# Design review: a nanobody against a lactococcin 972 family bacteriocin

The target is a lactococcin 972 family bacteriocin from Streptomycetaceae, and the sequence used here may be one domain of the protein.

Target sequence: MTFTINPSSKTMSPQRATESVGGGTWEYGSGIDGGSKSCWSNYVHPSLRHSATATIANAVDKEYADAGSWADAYVTAGLSYTCKAYWATY

Starting nanobody: QVKLEESGGGLVQAGGSLRLSCAASGSTFSDLLMGWFRQAPGKEREFVADISSSGSYTYYADSVKGRFTIYRDNYKNTVYLQMNSLKPEDTAVYYCNAVIKYNRRQYWGQGTQVTVSS

This is the structural model for those sequences.
Amino acid sequence: MTFTINPSSKTMSPQRATESVGGGTWEYGSGIDGGSKSCWSNYVHPSLRHSATATIANAVDKEYADAGSWADAYVTAGLSYTCKAYWATY
Amino acid sequence: QVKLEESGGGLVQAGGSLRLSCAASGSTFSDLLMGWFRQAPGKEREFVADISSSGSYTYYADSVKGRFTIYRDNYKNTVYLQMNSLKPEDTAVYYCNAVIKYNRRQYWGQGTQVTVSS
Repeated sequence: MTFTINPSSKTMSPQRATESVGGGTWEYGSGIDGGSKSCWSNYVHPSLRHSATATIANAVDKEYADAGSWADAYVTAGLSYTCKAYWATY
Repeated sequence: QVKLEESGGGLVQAGGSLRLSCAASGSTFSDLLMGWFRQAPGKEREFVADISSSGSYTYYADSVKGRFTIYRDNYKNTVYLQMNSLKPEDTAVYYCNAVIKYNRRQYWGQGTQVTVSS
């Protein structure tokens, strides 16, 4: 069961941010290394079970964590694809 | 754990140039993806330029292409932003960002003010 999904993404420009959202801390972004675009979504909530999701092209990584532990999601693809990051609490 | 210290900001006339520096410590510099972002008053922080850990790949926001150049010196553990042909709309606090490429933890500097007057 997913209660909240609040994507924060921009088109082709790399994004990097740290935000307090949903009662937790969300670190997300994209970067260029080795000719590829890397995308990540890392989320931690102090009291709720939670997840982080990163997507680019057809690649998806969704990671879950218990309260107090980071959920860290990471995917890569070509430079032209759009990176998206998500968080959720349960 | 990574500490970033920006410098080189200041007041400059439109058409002028500045070079920003960001010295990094607390991690192996060659493991860091480095970038520059900026935030003008009342606006969201926006991407300016990005450079790969080796320095071989760069990417720029459309608004700065051809005017700004990012580069890094792995001996000095420093990333630079050469800003030429500055415009009043380039006025912002410029932030250095580092990402450890293996765990994607990111770090921000405290920022350096760039003011471009007409």

The site spans several of the target's strands and their neighboring loops. The strands carry charged residues, including Arg16, Glu27, Asp33 and Asp72, along with Ile32 and the aromatic Trp40 and Tyr74. The loops add Met12 to Pro14, Gly34, Gly35 and Trp70.

The starting binder surrounds target Arg16 with Phe37, Asp50, Asn97, Val99 and Trp108. Its CDR2 loop lies along target Ile32 to Gly35, while CDR3 reaches across the aromatic residues. Residues are numbered sequentially along each chain, without an antibody numbering scheme. All structures and binding outcomes here are computed, and none is measured.

## Step 1: S52R

Binder Ser52, in CDR2, only grazes target Ile32, Asp33 and Gly34. With arginine in its place, predicted affinity is lower than for the starting design. The variant cannot be placed reliably on the target, so its contacts are unknown. Arginine could in principle pair with Asp33, but it may be too long to fit this close to the target.

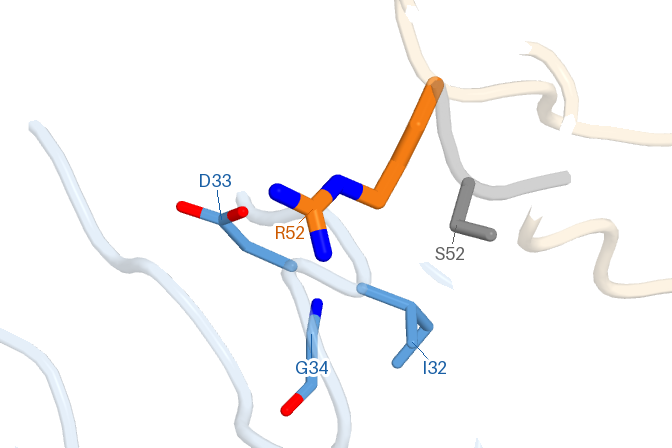
S52R beside target Ile32, Asp33 and Gly34, with the old side chain in gray, the new one in orange and target residues in blue. Dashes in these pictures mark polar contacts in a single prediction; a bond that most other predictions lack is treated as absent in the text.

## Step 2: D50Y

Asp50, also in the binder's CDR2, forms a salt bridge with target Arg16 and a hydrogen bond to the backbone of Ile32. Tyrosine here gives far lower predicted affinity, and no dependable complex emerges. The likely reason is that the edit takes away the negative partner of Arg16 while pushing a large ring into the same space.

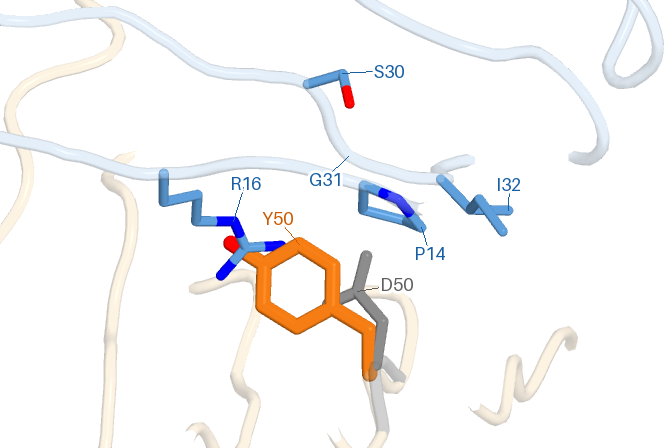
D50Y laid onto the earlier design's pose, near target Pro14, Arg16 and Ile32.

## Step 3: D50Q and S52F

This step replaces binder Asp50, the partner of target Arg16, with glutamine, and Ser52, at the edge of target Ile32 to Gly34, with phenylalanine. Predicted affinity is far lower, and the binding arrangement is uncertain. Glutamine can form hydrogen bonds but has no charge, and phenylalanine may crowd the target loop. The two effects cannot be separated.

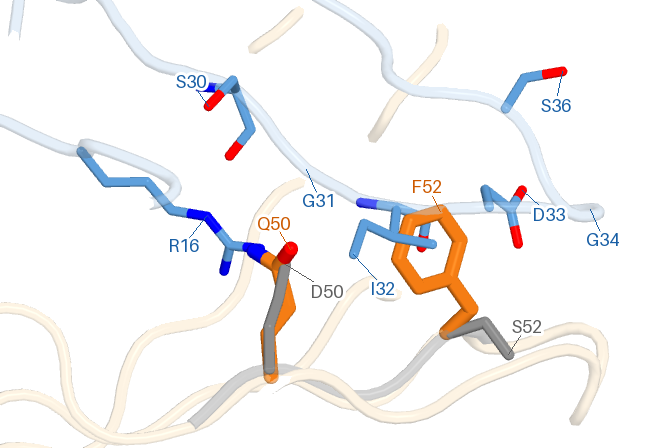
D50Q and S52F laid onto the earlier design's pose, with target Arg16 and Ser30 to Gly34.

## Step 4: D50Y and V99Q

Both edited binder residues meet target Arg16: Asp50 through its charge, and Val99 in CDR3 through a nonpolar contact that also takes in Trp40. The pair leaves predicted affinity far lower, with no trustworthy structure. D50Y already causes a large drop alone, so this says little about glutamine at position 99.

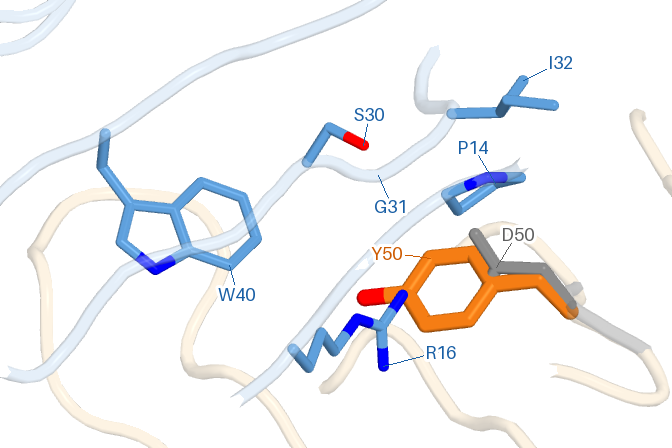
D50Y laid onto the earlier design's pose, among target Pro14, Arg16, Ile32 and Trp40.

## Step 5: S52Y and Y59S

Binder Ser52, lightly touching target Ile32 to Gly34, becomes tyrosine, while Tyr59, which rests on target Pro14 and Ile32, becomes serine. The result is lower predicted affinity and an unresolved binding mode. Losing a ring from a nonpolar patch could be responsible, as could added bulk at position 52.

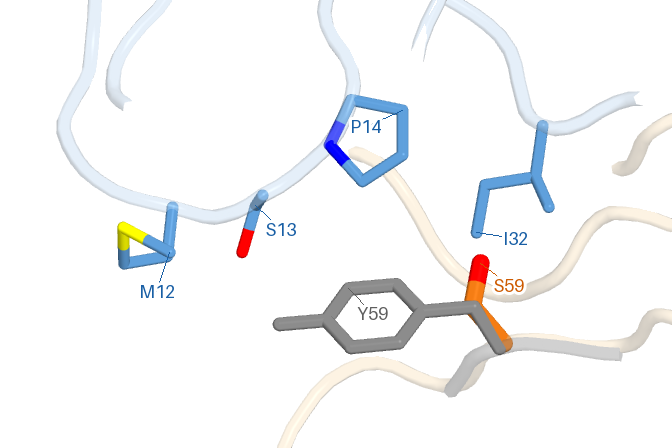
Y59S laid onto the earlier design's pose, facing target Met12, Ser13, Pro14 and Ile32.

## Step 6: S52M and R105I

Methionine replaces binder Ser52 beside target Asp33, and isoleucine replaces Arg105, a CDR3 residue that lies against target Trp70 and forms a salt bridge with Asp72. Predicted affinity comes out far lower. The new contacts cannot be read with confidence, but crowding in CDR2 and a lost charge pair in CDR3 are both plausible costs.

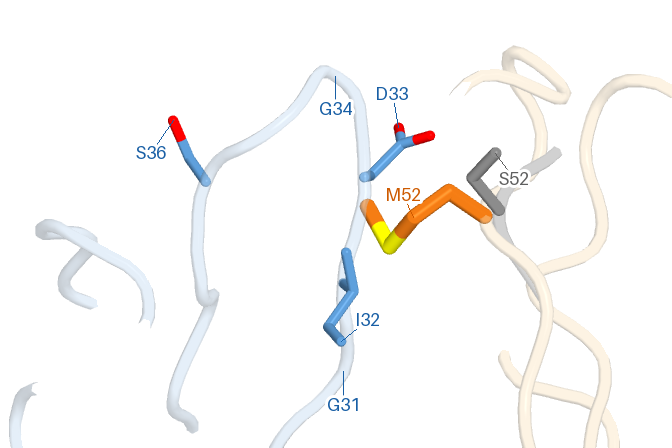
S52M laid onto the earlier design's pose, next to target Gly31 to Gly34 and Ser36.

## Step 7: R105I

Here binder Arg105, with its contacts to target Trp70 and Asp72, is edited alone. Predicted affinity is lower, again without a reliable complex. Isoleucine is short, branched and uncharged, so it probably cannot stand in for a side chain that both lies along a ring and reaches an acid. The drop is smaller than in step 6, suggesting that S52M adds a cost of its own there.

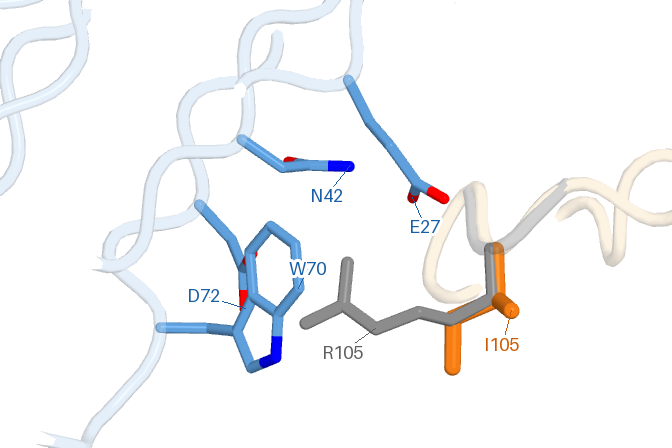
R105I with target Glu27, Asn42, Trp70 and Asp72.

## Step 8: L33F

Binder Leu33, in CDR1, sits against target Asp33. Changing it to phenylalanine leaves predicted affinity about the same, and the edit is not kept. The ring reaches target Arg16, Gly31 and Trp40 as well as Asp33, while binder Gln106 loses its hydrogen bond to the backbone of target Ala17. These changes may cancel, or the added contacts may be worth little.

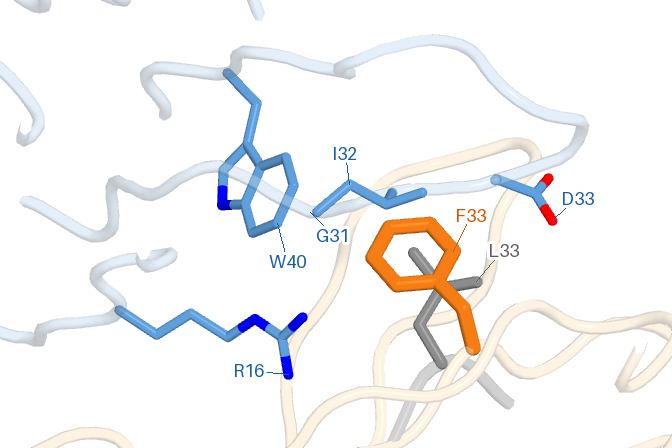
L33F among target Arg16, Gly31, Ile32, Asp33 and Trp40.

## Step 9: L33D

The same binder leucine, in contact with target Asp33, now becomes aspartate. Predicted affinity is essentially unchanged, so the starting design remains the best design so far. The new side chain makes no lasting contact. Binder Ser53 loses its hydrogen bond to target Asp33 and Tyr57 leaves target Gly35, but Arg105 gains a salt bridge with target Glu27. Position 33 of the binder appears to tolerate quite different chemistries.

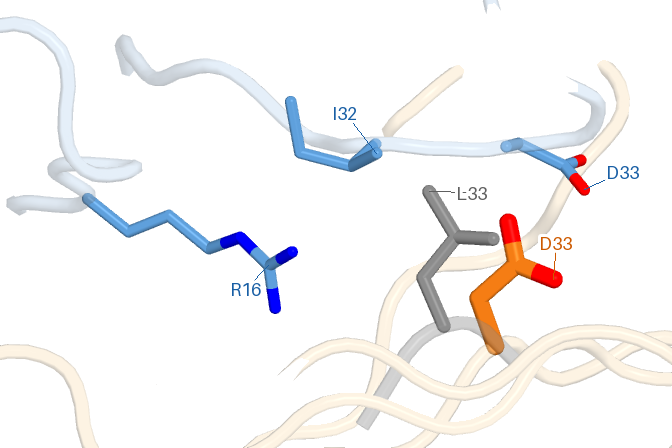
L33D on the binder, near target Arg16, Ile32 and Asp33.

## Step 10: V99I and R105E

Binder Val99, against target Arg16 and Trp40, grows to isoleucine, and Arg105, against target Trp70 and Asp72, becomes glutamate. Predicted affinity is far lower, and the binder's placement is unclear. Repulsion is a reasonable explanation, since the glutamate would sit near target Asp72 and Glu27. The extra carbon at position 99 may contribute too.

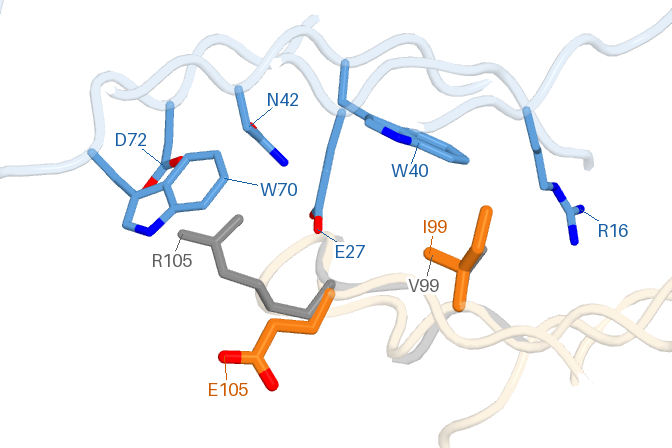
V99I and R105E laid onto the earlier design's pose, with target Arg16, Glu27, Trp40, Trp70 and Asp72.

## Step 11: N103R and Q106R

Arginine replaces two of the binder's CDR3 residues: Asn103, which brushes target Asn42, and Gln106, which hydrogen-bonds to the backbone of target Ala17 and Tyr28. Together they give far lower predicted affinity and no well-defined complex. An arginine at position 106 might bring unwelcome bulk and positive charge toward target Arg16, though neither edit is tested alone.

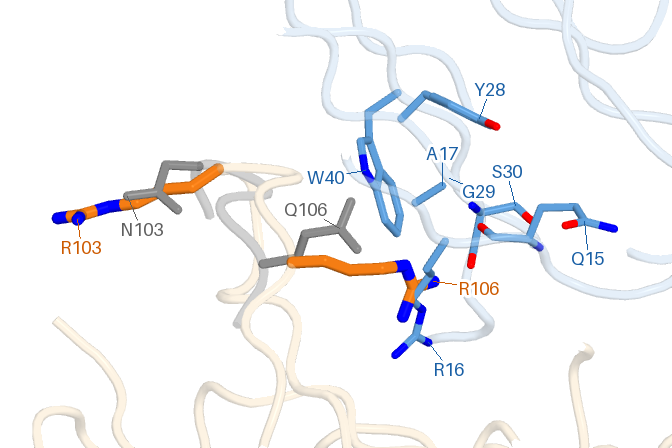
Q106R and N103R laid onto the earlier design's pose, with target Arg16, Ala17, Tyr28 and Trp40.

## Step 12: L33I and Y57E

Binder Leu33, touching target Asp33, becomes isoleucine, and Tyr57 in CDR2, lying over target Gly34 and Gly35, becomes glutamate. Predicted affinity is higher, and both edits carry forward into the best design so far.

Ile33 keeps the contact with target Asp33. Glu57 stays against Gly34 and hydrogen-bonds to the backbone of both glycines. Glycine leaves the backbone accessible, and these bonds may outweigh the like charge of nearby Asp33. Elsewhere, binder Arg104 gains a hydrogen bond to target Ser38, and Arg105 gains a salt bridge with target Glu27 and a contact with Asn42. Binder Ser53 loses its bond to Asp33. Neither edit can take the credit alone.

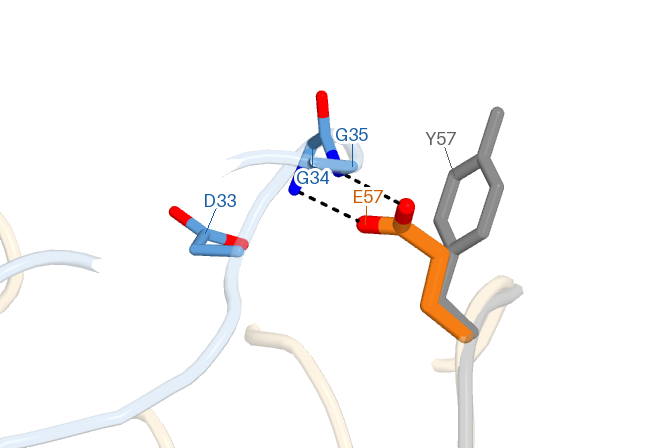
Y57E beside target Asp33, Gly34 and Gly35, with the old binder laid onto the new pose.

## Step 13: K101N and R104F

Binder Lys101 becomes asparagine and Arg104 becomes phenylalanine. The lysine pairs with target Asp33 in the starting design but has no stable contact in the best design so far. The arginine lies on target Trp40 and Tyr74, hydrogen-bonds to Ser38 and has a backbone hydrogen bond with Asn42. With both edits, predicted affinity is far higher, and both are kept.

Asn101 hydrogen-bonds to target Asp33, and Phe104 covers target Ser38, Trp40 and Tyr74 while retaining the backbone bond. Binder Ser52 now settles against Asp33 and Ser53 hydrogen-bonds to it. Binder Arg105 loses its contact with target Asn42, and Gln106 its backbone bond with target Glu27. The gain plausibly reflects a ring matched to an aromatic patch, a better polar network around Asp33, or both.

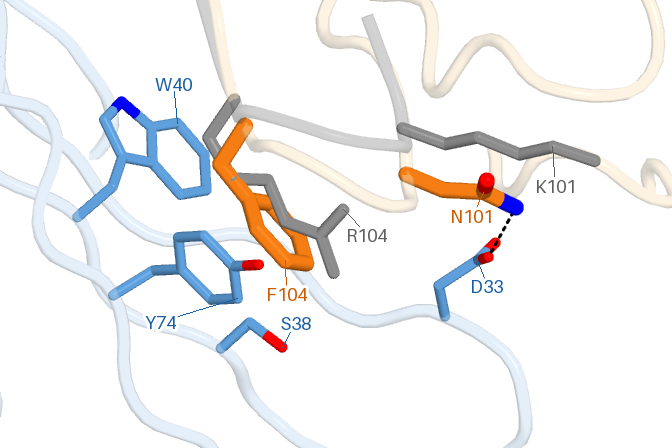
R104F and K101N with target Asp33, Ser38, Trp40 and Tyr74.

## Step 14: S52K

Binder Ser52, now nestled against target Asp33, is changed to lysine. Predicted affinity is lower than for the best design so far, so serine stays. The lysine hydrogen-bonds to the backbone of target Ile32, and binder Tyr59, Arg105 and Gln106 gain contacts. However, target Asp33 loses its contact with binder Ile33 and its hydrogen bonds with Ser53. A long side chain seems to disturb that network, in keeping with the other enlargements of position 52.

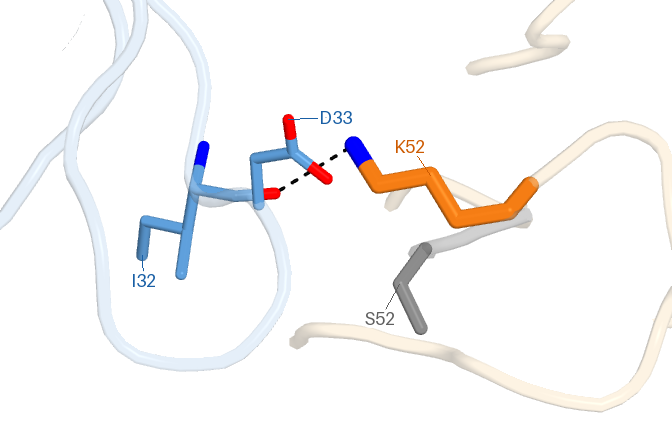
S52K next to target Ile32 and Asp33.

## Step 15: G35K

The binder's own Gly35, in CDR1, makes only glancing contact with target Arg16. Lysine here makes predicted affinity far lower and yields no credible complex. It would probably add bulk and positive charge where Arg16 sits, so the glycine may matter for the room it leaves.

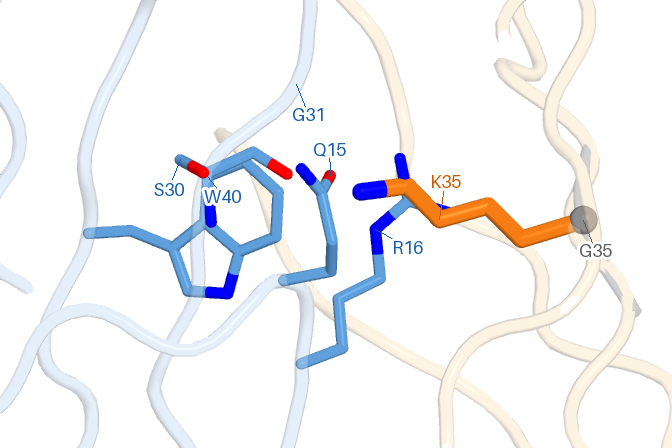
G35K laid onto the earlier design's pose, near target Gln15, Arg16, Ser30, Gly31 and Trp40.

## Step 16: F104S and R105Q

Serine replaces binder Phe104, which covers target Ser38, Trp40 and Tyr74, and glutamine replaces Arg105, which at this stage leans on target Trp70. Predicted affinity is far lower, and neither edit is kept.

Ser104 still touches Trp40 and Tyr74 but loses Ser38 and the backbone bond with target Asn42. Gln105 only skims target Asn42 and Asp72. Binder Tyr102 loses its backbone bond with target Tyr74 and Gln106 its contact with Glu27, although binder Tyr59 picks up target Met12. Thinner coverage of the aromatic residues is the likely cause, with each edit's share unknown.

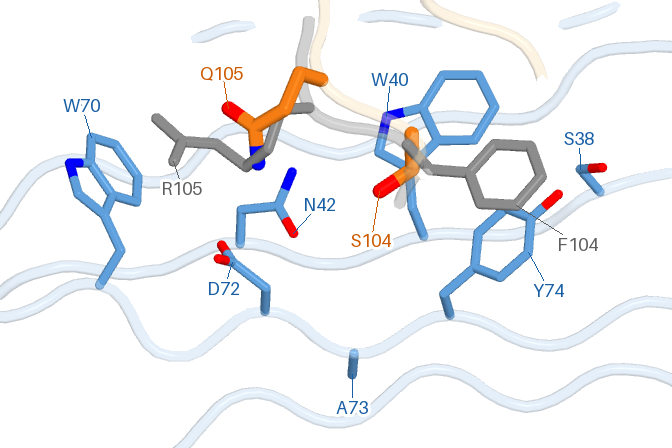
F104S and R105Q facing target Ser38, Trp40, Asn42, Trp70, Asp72 and Tyr74.

## Step 17: Q106M

Binder Gln106 hydrogen-bonds to the backbone of target Ala17 and rests against Glu27. Methionine gives higher predicted affinity, and the edit is kept. It gives up the hydrogen bond and fits against target Arg16, Glu27 and Trp40. A flexible nonpolar chain probably suits the tryptophan ring and the carbon stems of the two charged residues better than an amide does.

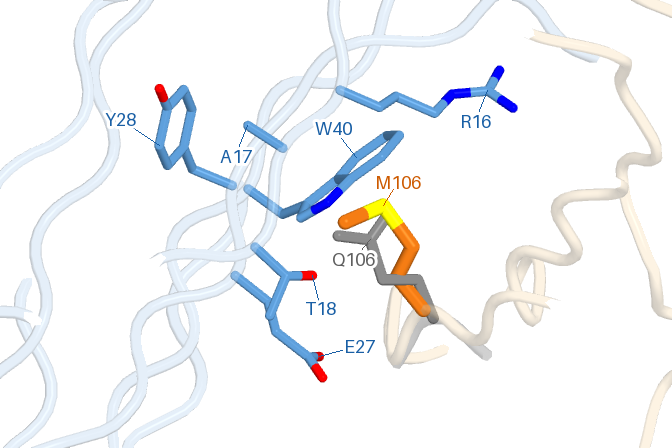
Q106M among target Arg16, Ala17, Glu27 and Trp40.

## The best design and what the predictions favor

The best design overall comes from step 17 and carries L33I, Y57E, K101N, R104F and Q106M. Its predicted affinity is far higher than that of the starting design, and its interface is modelled with confidence.

Final sequence: QVKLEESGGGLVQAGGSLRLSCAASGSTFSDLIMGWFRQAPGKEREFVADISSSGSETYYADSVKGRFTIYRDNYKNTVYLQMNSLKPEDTAVYYCNAVINYNFRMYWGQGTQVTVSS

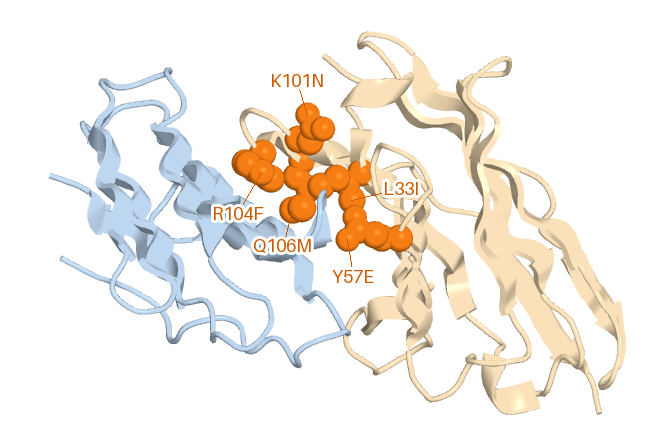
The whole final complex, with the target in pale blue, the binder in pale orange and the side chains that differ from the start as orange spheres.

Around target Arg16, the predictions favor a largely nonpolar enclosure with one negative charge. Binder Asp50 supplies the charge, Gly35 appears to leave room, and methionine is preferred to glutamine at 106. Phe37, Asn97, Val99 and Trp108 complete the enclosure, though none is tested alone.

Along target Ile32 to Gly35, they favor polar partners: the binder's small Ser52, Ser53 and Asn101 around Asp33, and Glu57 facing the glycine backbone, with Tyr59 covering Ile32. On the aromatic residues, they favor binder Phe104 against target Trp40 and Tyr74, and Arg105 spanning target Trp70 and Asp72. The support for Glu57, Asn101 and Phe104 comes from paired edits, and binder position 33 looks permissive.

The predictions argue against enlarging binder Ser52, replacing the charged Asp50 or Arg105, stripping the large side chains from positions 104 and 105 together, or placing long, positive side chains near target Arg16.